# Fitting a nanobody to a YheE family protein

The nanobody in this study covers a varied surface on a YheE family protein from Bacillales: a helical stretch with exposed acidic side chains, a strand whose backbone is available for hydrogen bonding, and loops that mix aromatic and polar groups.

Target sequence: MLTNFNIEKILFKNQFSERYQFVLDVKGNEFKGLYHNGEITWFNPQPLNYLEEKHLDKVESNVHKKMKKHLVN

Starting nanobody: ELQLVESGGGLVQAGGSLTVSCAASGFSIRGTTMGWSRQAPGKERELVAMIFPDGRTDYADTVEGRFTISRDNAKNTLYLQMNSLKPEDTAMYYCVAFLKLRGRTKLIRFAYWGQGTQVTVSG

Co-folded model of the target and the binder:
Amino acid sequence: MLTNFNIEKILFKNQFSERYQFVLDVKGNEFKGLYHNGEITWFNPQPLNYLEEKHLDKVESNVHKKMKKHLVN
Amino acid sequence: ELQLVESGGGLVQAGGSLTVSCAASGFSIRGTTMGWSRQAPGKERELVAMIFPDGRTDYADTVEGRFTISRDNAKNTLYLQMNSLKPEDTAMYYCVAFLKLRGRTKLIRFAYWGQGTQVTVSG
Repeated sequence: MLTNFNIEKILFKNQFSERYQFVLDVKGNEFKGLYHNGEITWFNPQPLNYLEEKHLDKVESNVHKKMKKHLVN
Repeated sequence: ELQLVESGGGLVQAGGSLTVSCAASGFSIRGTTMGWSRQAPGKERELVAMIFPDGRTDYADTVEGRFTISRDNAKNTLYLQMNSLKPEDTAMYYCVAFLKLRGRTKLIRFAYWGQGTQVTVSG
């Protein structure tokens, strides 16, 4: 489903709003977003303009899994 | 209709100060996490400041102590006061709102930003 998931940088490190900026590919499109406290926030371009909502649900589920592995380790 | 309109950019000498503004419409900034990002020539967009509904603020290390994010809820306007400006602060500055869409079964969160205002710092 998604490929090339990577954490590009940590924003506001060691502050209340610390967030992980990630990037990934889906169906030839690159999407970026932020991960914070189990919440995903998407940047432009918005995945919903390119993906059906149920596909976006699967993408978000995979982002959660990848972030959980990163944060546990 | 959602809009973020930045203004107040311009040319300023190193060591100078400038305040940029962002007029929001279509939503209330009072209950919205807001921020400022910038994109310097040849660089990726960088989120430099955030302000939360409770008034708490966070800053990127590159601007901490020099920039101040603030808002006027009555005017629905966000501000960035920039002091001790350096040539490396030259960038297009974008107001950012962290918004939600109601999807079919859940909320979808996204960052929305305007067209930006150019700040150029000459040495």

All structures and effects described here come from comparing computed predictions, and none has been measured. Numbering runs sequentially along each chain and follows no antibody convention.

At the outset, the binder's third complementarity-determining region (CDR3) lies along target strand residues E39 to W42 and reaches the helix bearing E53, D57 and E60. Its CDR2 covers the target's F12, Q15, F16 and S17. Each candidate is built on the template, the best design so far, and compared with it.

## Candidate 1: F110Q

Binder F110, in CDR3, rests against target Q46. The thing to know about F110Q is that it is predicted to weaken the interaction greatly. The complex cannot be modelled reliably, so the new contacts are unknown. A flexible, polar amide may be a poor substitute for the ring's flat, nonpolar face.

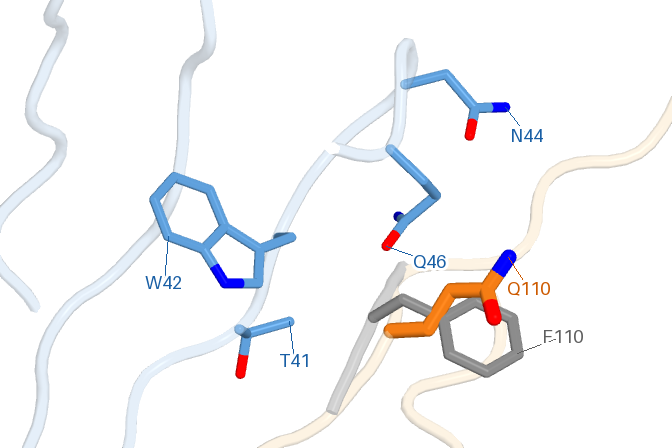
Binder F110Q near target T41, W42, N44 and Q46, with the old side chain gray, the new one orange and target residues blue. Throughout, dashed lines are the polar contacts of just the one model drawn; only those that persist from model to model count as bonds in the text.

## Candidate 2: F110W

Tryptophan enlarges the same ring beside target Q46. The sequence containing F110W is predicted to bind far more loosely. Again no dependable arrangement emerges. Aromatic character alone seems insufficient, and the position may require phenylalanine's particular size and shape.

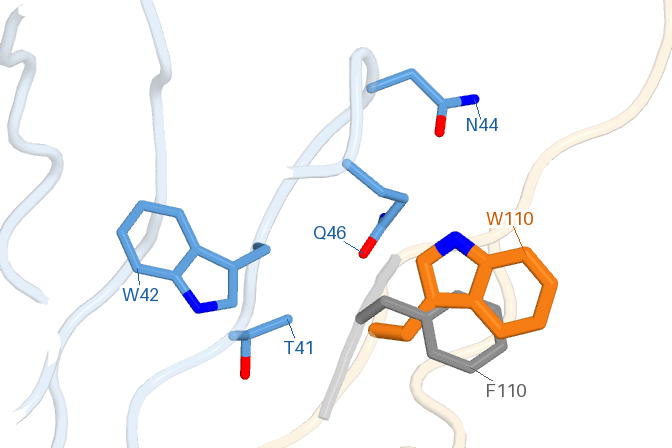
Binder F110W with target T41, W42, N44 and Q46.

## Candidate 3: R109K

Binder R109 lies against target E39 and T41, forms a salt bridge with E39, and pairs its backbone with that of W42. The R109K variant shows poorer predicted binding. Lysine preserves the packing and backbone hydrogen bond but loses the salt bridge, while binder I108 and W113 slip away from target E53 and N44, respectively. Positive charge alone apparently cannot maintain the fit.

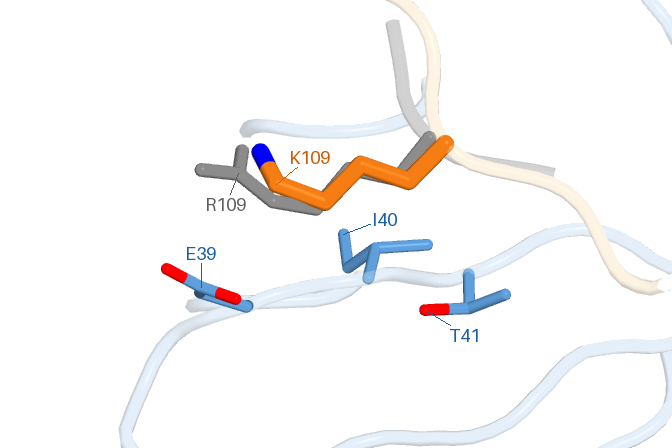
Binder R109K beside target E39, I40 and T41.

## Candidate 4: R104P

In CDR3, R104 touches target E53 and hydrogen bonds to it through the binder's backbone. The predicted call on R104P is reduced binding. Proline still touches E53 but has no amide hydrogen to donate. Binder T105 supplies a backbone bond instead, yet I108 loses contact with target L48 and E53, suggesting that the loop settles less snugly.

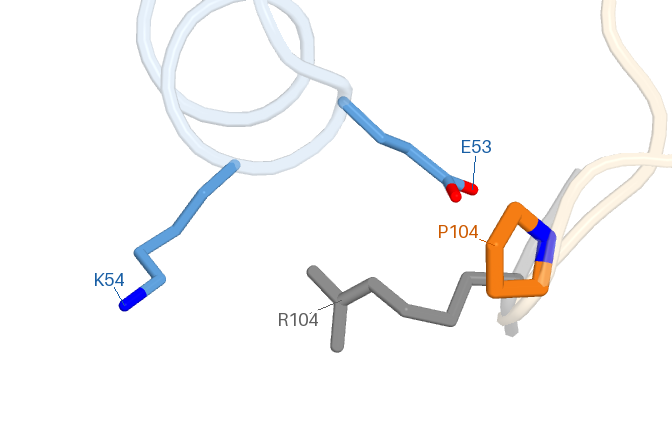
Binder R104P with target E53 and K54.

## Candidate 5: R109P

Proline replaces the arginine that contacts target E39, T41 and W42. The main point about R109P is that it weakens the modelled interaction. The backbone bond to W42 survives, but the E39 salt bridge disappears and binder I108 leaves target E53. These losses may outweigh new contacts from binder F98, L101 and T105 to target L34, Q46 and E53, respectively.

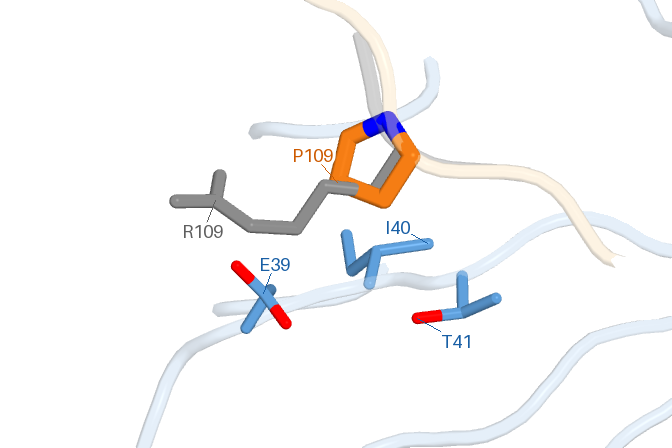
Binder R109P beside target E39, I40 and T41.

## Candidate 6: D58F

In CDR2, D58 nestles among target F12, Q15 and S17, hydrogen bonding to the serine's side chain and backbone. The sequence containing D58F is expected to bind more loosely. Its placement is too uncertain to assign contacts, although a phenyl ring could plausibly crowd this target loop.

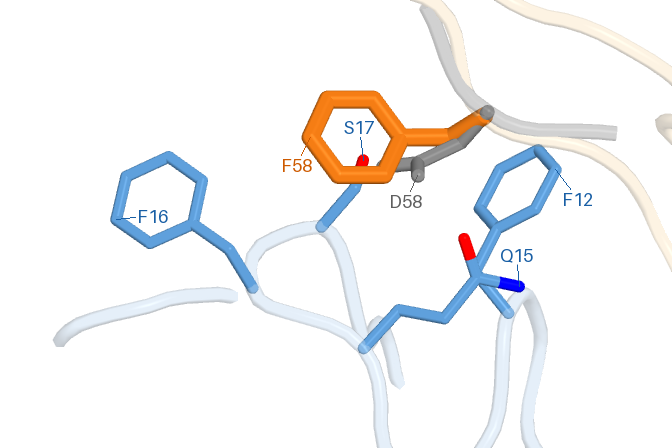
Binder D58F with target F12, Q15, F16 and S17.

## Candidate 7: G103S

Binder G103, in CDR3, only grazes target E53. The G103S variant shows essentially unchanged predicted binding, and the starting design remains the template. Serine brushes target L48 and E53, while binder I108 loses its packing against them and R104 loses its backbone bond to E53. The contacts do not explain why these losses cost so little.

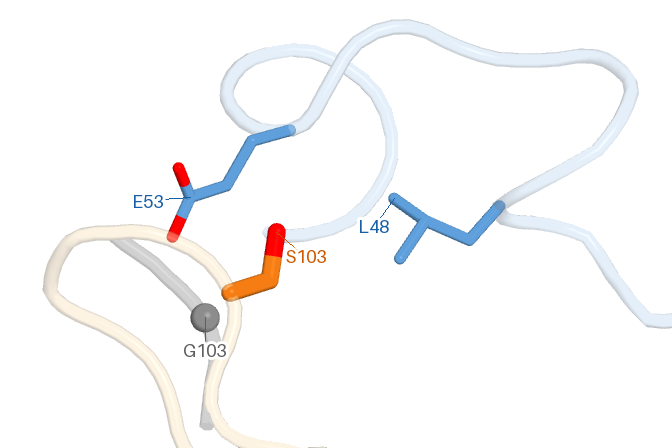
Binder G103S near target L48 and E53.

## Candidate 8: L101R and K106R

Two CDR3 residues become arginine: L101, which skims target L48, and K106, which forms salt bridges with target D57 and E60. The prediction for the pair is enhanced binding, and both mutations enter the template.

R101 lies against L48 and hydrogen bonds to target Q46 and N49, while R106 retains the salt bridges. Binder F98 also gains contact with target L34, and binder T105 bonds to target E53. Arginine's reach and broad hydrogen-bonding head probably suit these sites, but this comparison cannot divide the credit.

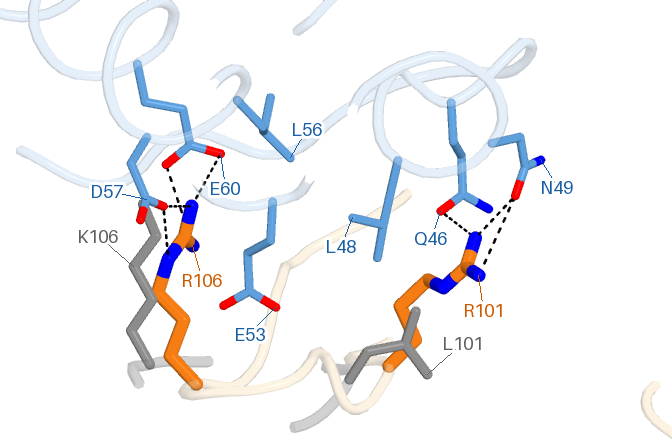
Binder L101R and K106R with target Q46, L48, N49, D57 and E60 among the surrounding residues.

## Candidate 9: R109P

In the current template, R109 still forms its salt bridge with target E39 and contacts T41 and W42. What matters about R109P here is that it strengthens the predicted interaction, and it is carried forward.

Proline gives up the salt bridge, keeps the backbone bond to W42 and extends its packing to target I40. The same mutation was unfavorable in the starting design. Its rigid ring may pay off only when the altered CDR3 is already well seated.

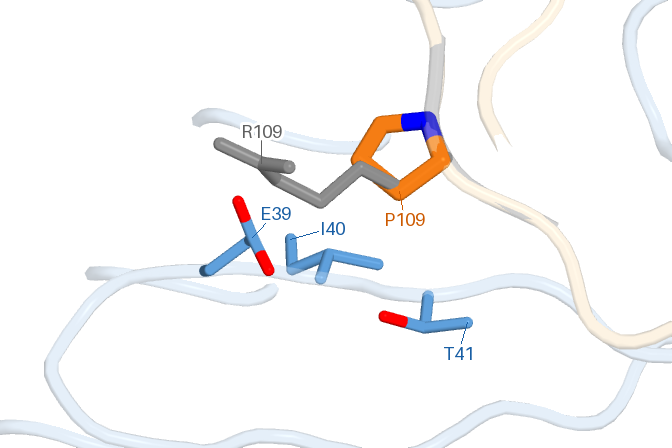
Binder R109P with target strand residues E39, I40 and T41.

## Candidate 10: D58G

Glycine removes the side chain that sits against target F12 and Q15 and bonds to S17. The sequence containing D58G is predicted to bind about as tightly, so the template keeps aspartate. Glycine makes only glancing contact, and binder R45 loses a backbone bond to target K9. Compensation may come from a salt bridge between binder E44 and target K32, and from binder F52 meeting target R19.

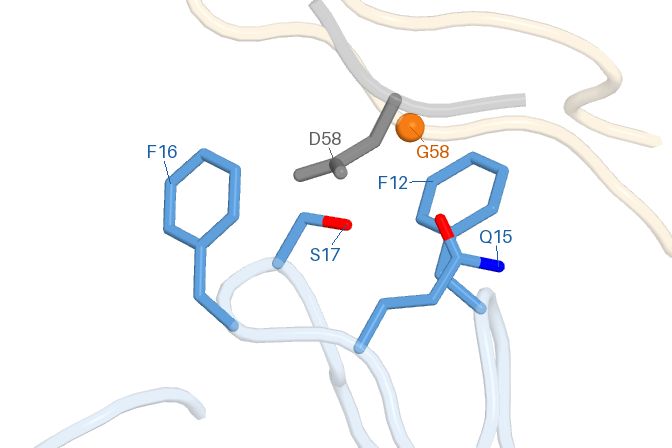
Binder D58G near target F12, Q15, F16 and S17.

## Candidate 11: R106K

Binder R106, paired with target D57 and E60, reverts to lysine. The R106K variant shows poorer computed binding. Lysine forms the same salt bridges, so the contacts alone do not explain the difference. Arginine itself contributes in this template, perhaps because its guanidinium group spans the carboxylates with better geometry.

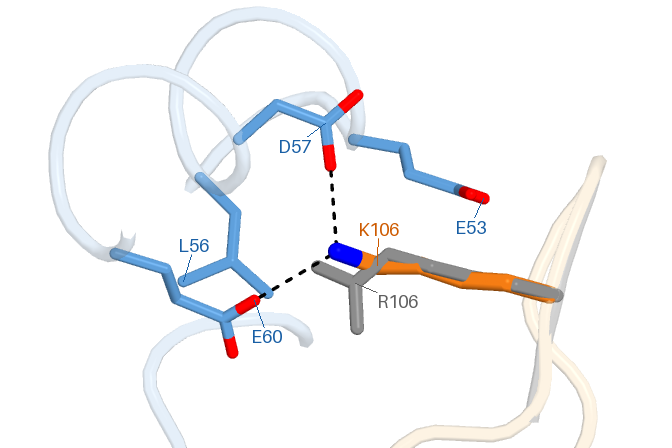
Binder R106K with target E53, L56, D57 and E60.

## Candidate 12: R106Y

Tyrosine now replaces the arginine facing target D57 and E60. The predicted call is sharply reduced binding. Y106 hydrogen bonds to these acids and leans on target E53 and D57, but it carries no charge. Neutral hydrogen bonds appear to be a poor exchange for ion pairs on this acidic helix.

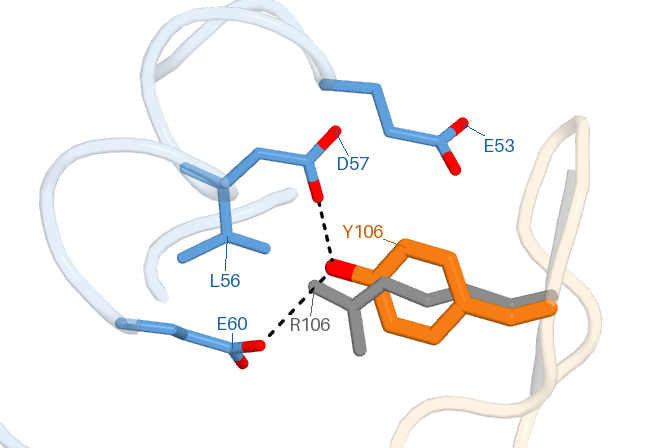
Binder R106Y beside target E53, L56, D57 and E60.

## Candidate 13: F110L

Leucine takes the place of the ring resting on target Q46. The thing to note about F110L is that it weakens the modelled interaction. Leucine still reaches Q46, but in CDR2, F52 and D58 lose packing against target S17 and Q15, respectively. Together with the glutamine and tryptophan results, this suggests that phenylalanine's shape helps seat the whole binder.

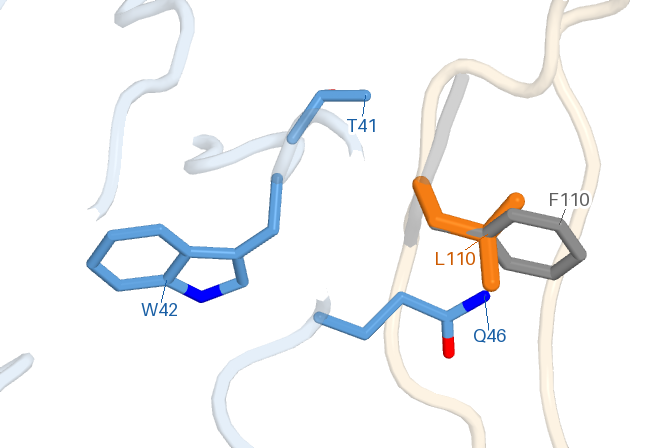
Binder F110L with target T41, W42 and Q46.

## Candidate 14: F52Y

Binder F52 lies against target F16 and S17. The sequence containing F52Y is expected to bind with much the same tightness, and the mutation is not retained. Tyrosine hydrogen bonds to target S17 and R19 but gives up the F16 packing, while binder F98 picks up target T41. The gains and loss may roughly cancel.

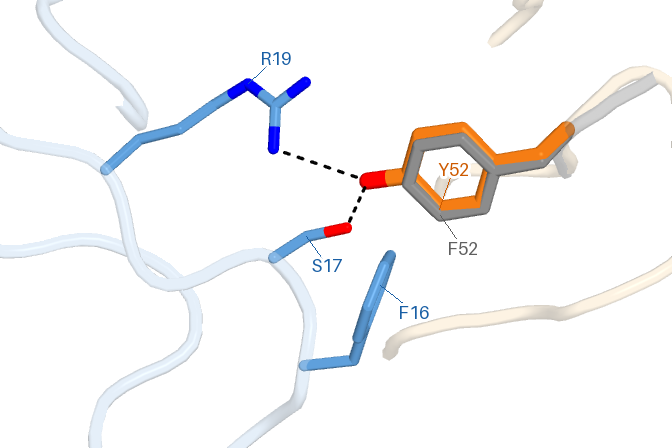
Binder F52Y near target F16, S17 and R19.

## Candidate 15: R101W

Binder R101 packs against target L48 and hydrogen bonds to Q46 and N49. The R101W variant shows much poorer predicted binding. Tryptophan manages only a faint contact with Q46. Its rigid indole probably cannot follow the path that lets arginine meet both the leucine and the neighboring polar groups.

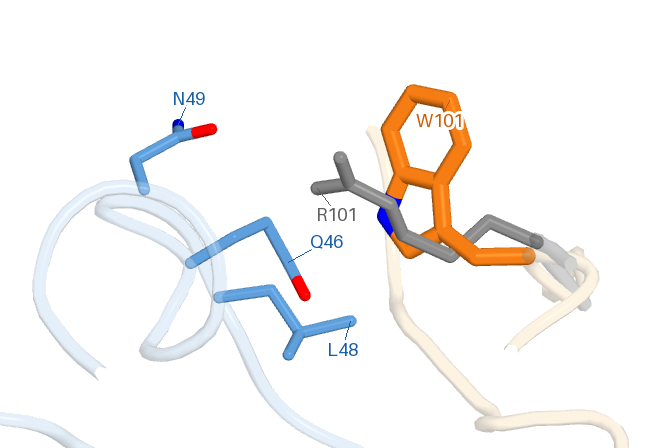
Binder R101W with target Q46, L48 and N49.

## Candidate 16: F52Y and R101Q

This candidate alters F52, beside target F16 and S17, and R101, which engages target Q46, L48 and N49. The prediction for the combination is reduced binding.

Y52 bonds to S17, and Q101 keeps the L48 and N49 contacts but loses Q46. Binder M50 also parts from target R19. Since F52Y alone is about neutral, the shorter, uncharged glutamine is the likelier cause, although the mutations may interact.

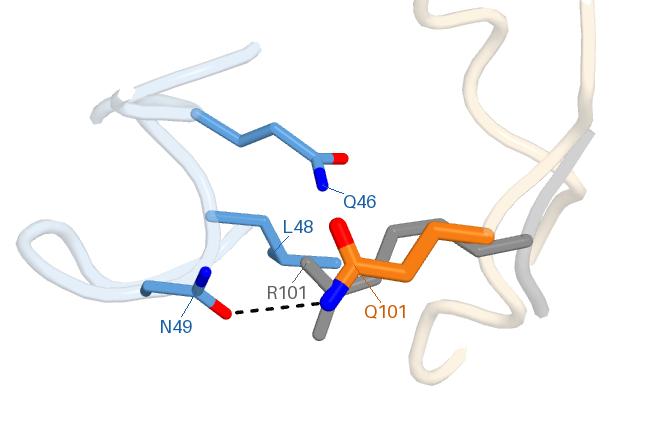
Binder R101Q beside target Q46, L48 and N49.

## Candidate 17: F52D

A small acid replaces the binder ring that covers target F16 and S17. The thing to know about F52D is that it strengthens the predicted interaction, and it joins the template.

Aspartate itself scarcely reaches F16. However, binder M50 now meets target S17, binder D58 bonds to the backbone of target F16, and binder F98 touches target T41. Removing the ring may let neighboring residues settle closer to the target.

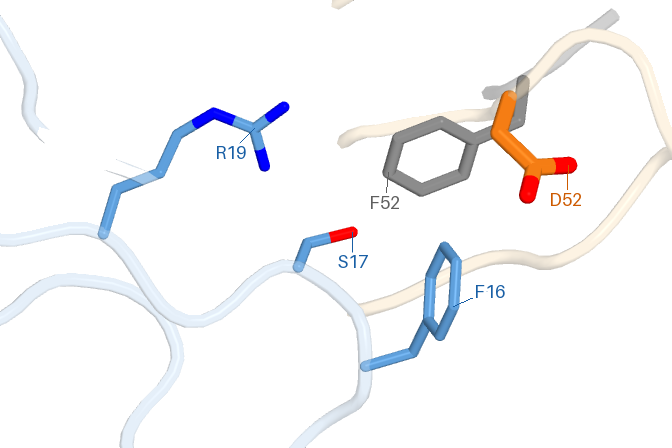
Binder F52D with target F16, S17 and R19.

## Candidate 18: R56L and I108S

R56, in CDR2, rests on target F16, and I108, in CDR3, lies against target L48 and L56. The sequence containing R56L and I108S is predicted to bind far more loosely.

The new leucine maintains contact with F16. Serine abandons the target leucines, touches target I40, and hydrogen bonds to its backbone and to target E60. Binder R45, R101 and R104 lose bonds to target K9, N49 and E53, respectively. Loss of a hydrophobic anchor is a plausible cause, but neither mutation is tested alone.

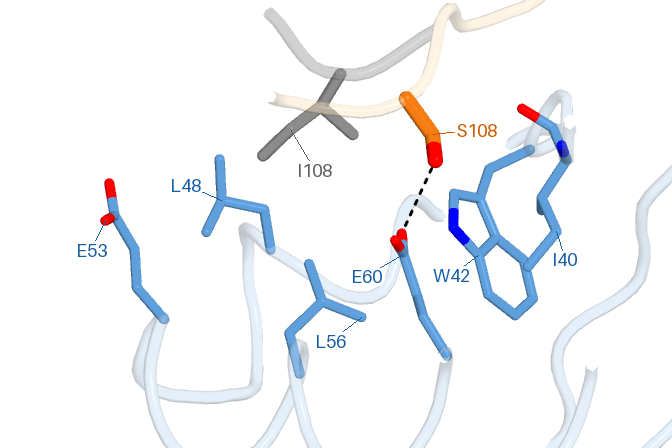
Binder I108S with target I40, W42, L48, E53, L56 and E60.

## Candidate 19: D58M

Binder D58 now touches target F12, Q15 and S17, bonding to the backbone at F16 and S17 and to the serine hydroxyl. The D58M variant shows poorer predicted binding. Methionine contacts F12 and S17 without hydrogen bonds, and binder M50 loses target S17. Because glycine was tolerated in an earlier template and phenylalanine was not, nonpolar bulk may matter more than the missing bonds.

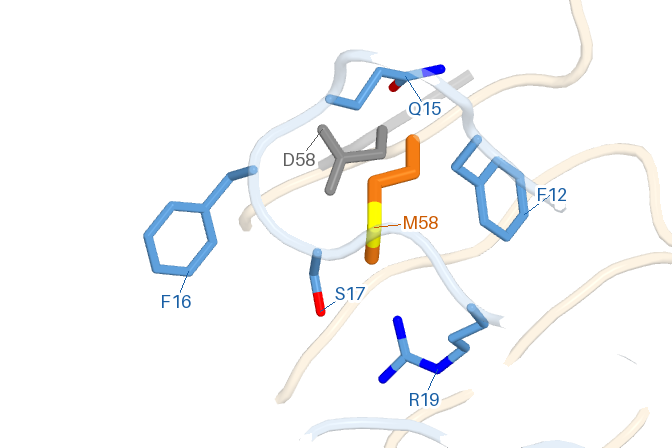
Binder D58M near target F12, Q15, F16, S17 and R19.

## The resulting design

The best design is candidate 17, which carries F52D, L101R, K106R and R109P. Its complex is modelled with confidence, and its predicted binding is far better than that of the starting nanobody.

Final sequence: ELQLVESGGGLVQAGGSLTVSCAASGFSIRGTTMGWSRQAPGKERELVAMIDPDGRTDYADTVEGRFTISRDNAKNTLYLQMNSLKPEDTAMYYCVAFLKRRGRTRLIPFAYWGQGTQVTVSG

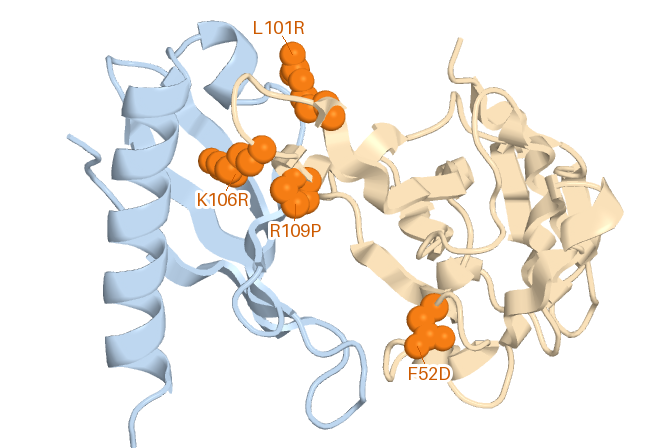
The whole final complex, with the target pale blue, the binder pale orange and side chains that differ from the start as orange spheres.

## What the target favors

In CDR3, the predictions favor arginine at 106, facing target D57 and E60, where lysine is poorer and tyrosine much poorer. They also favor arginine at 101, reaching target Q46, L48 and N49, and strongly disfavor tryptophan there. Phenylalanine at 110 outperforms every replacement tried. A hydrophobic side chain at 108 probably suits target L48 and L56, though that evidence comes from a double mutation.

Backbone contacts also appear to carry the interface, with binder 109 and 111 pairing with target W42. Proline at 109 is favored only after the arginines at 101 and 106 are in place. It is disfavored at 104, where the backbone bonds to target E53.

In CDR2, the predictions favor compact side chains near the target loop from F12 to S17. Aspartate at 52 does better than an aromatic ring, and position 58 accepts aspartate or glycine, whereas large nonpolar residues there reduce predicted binding.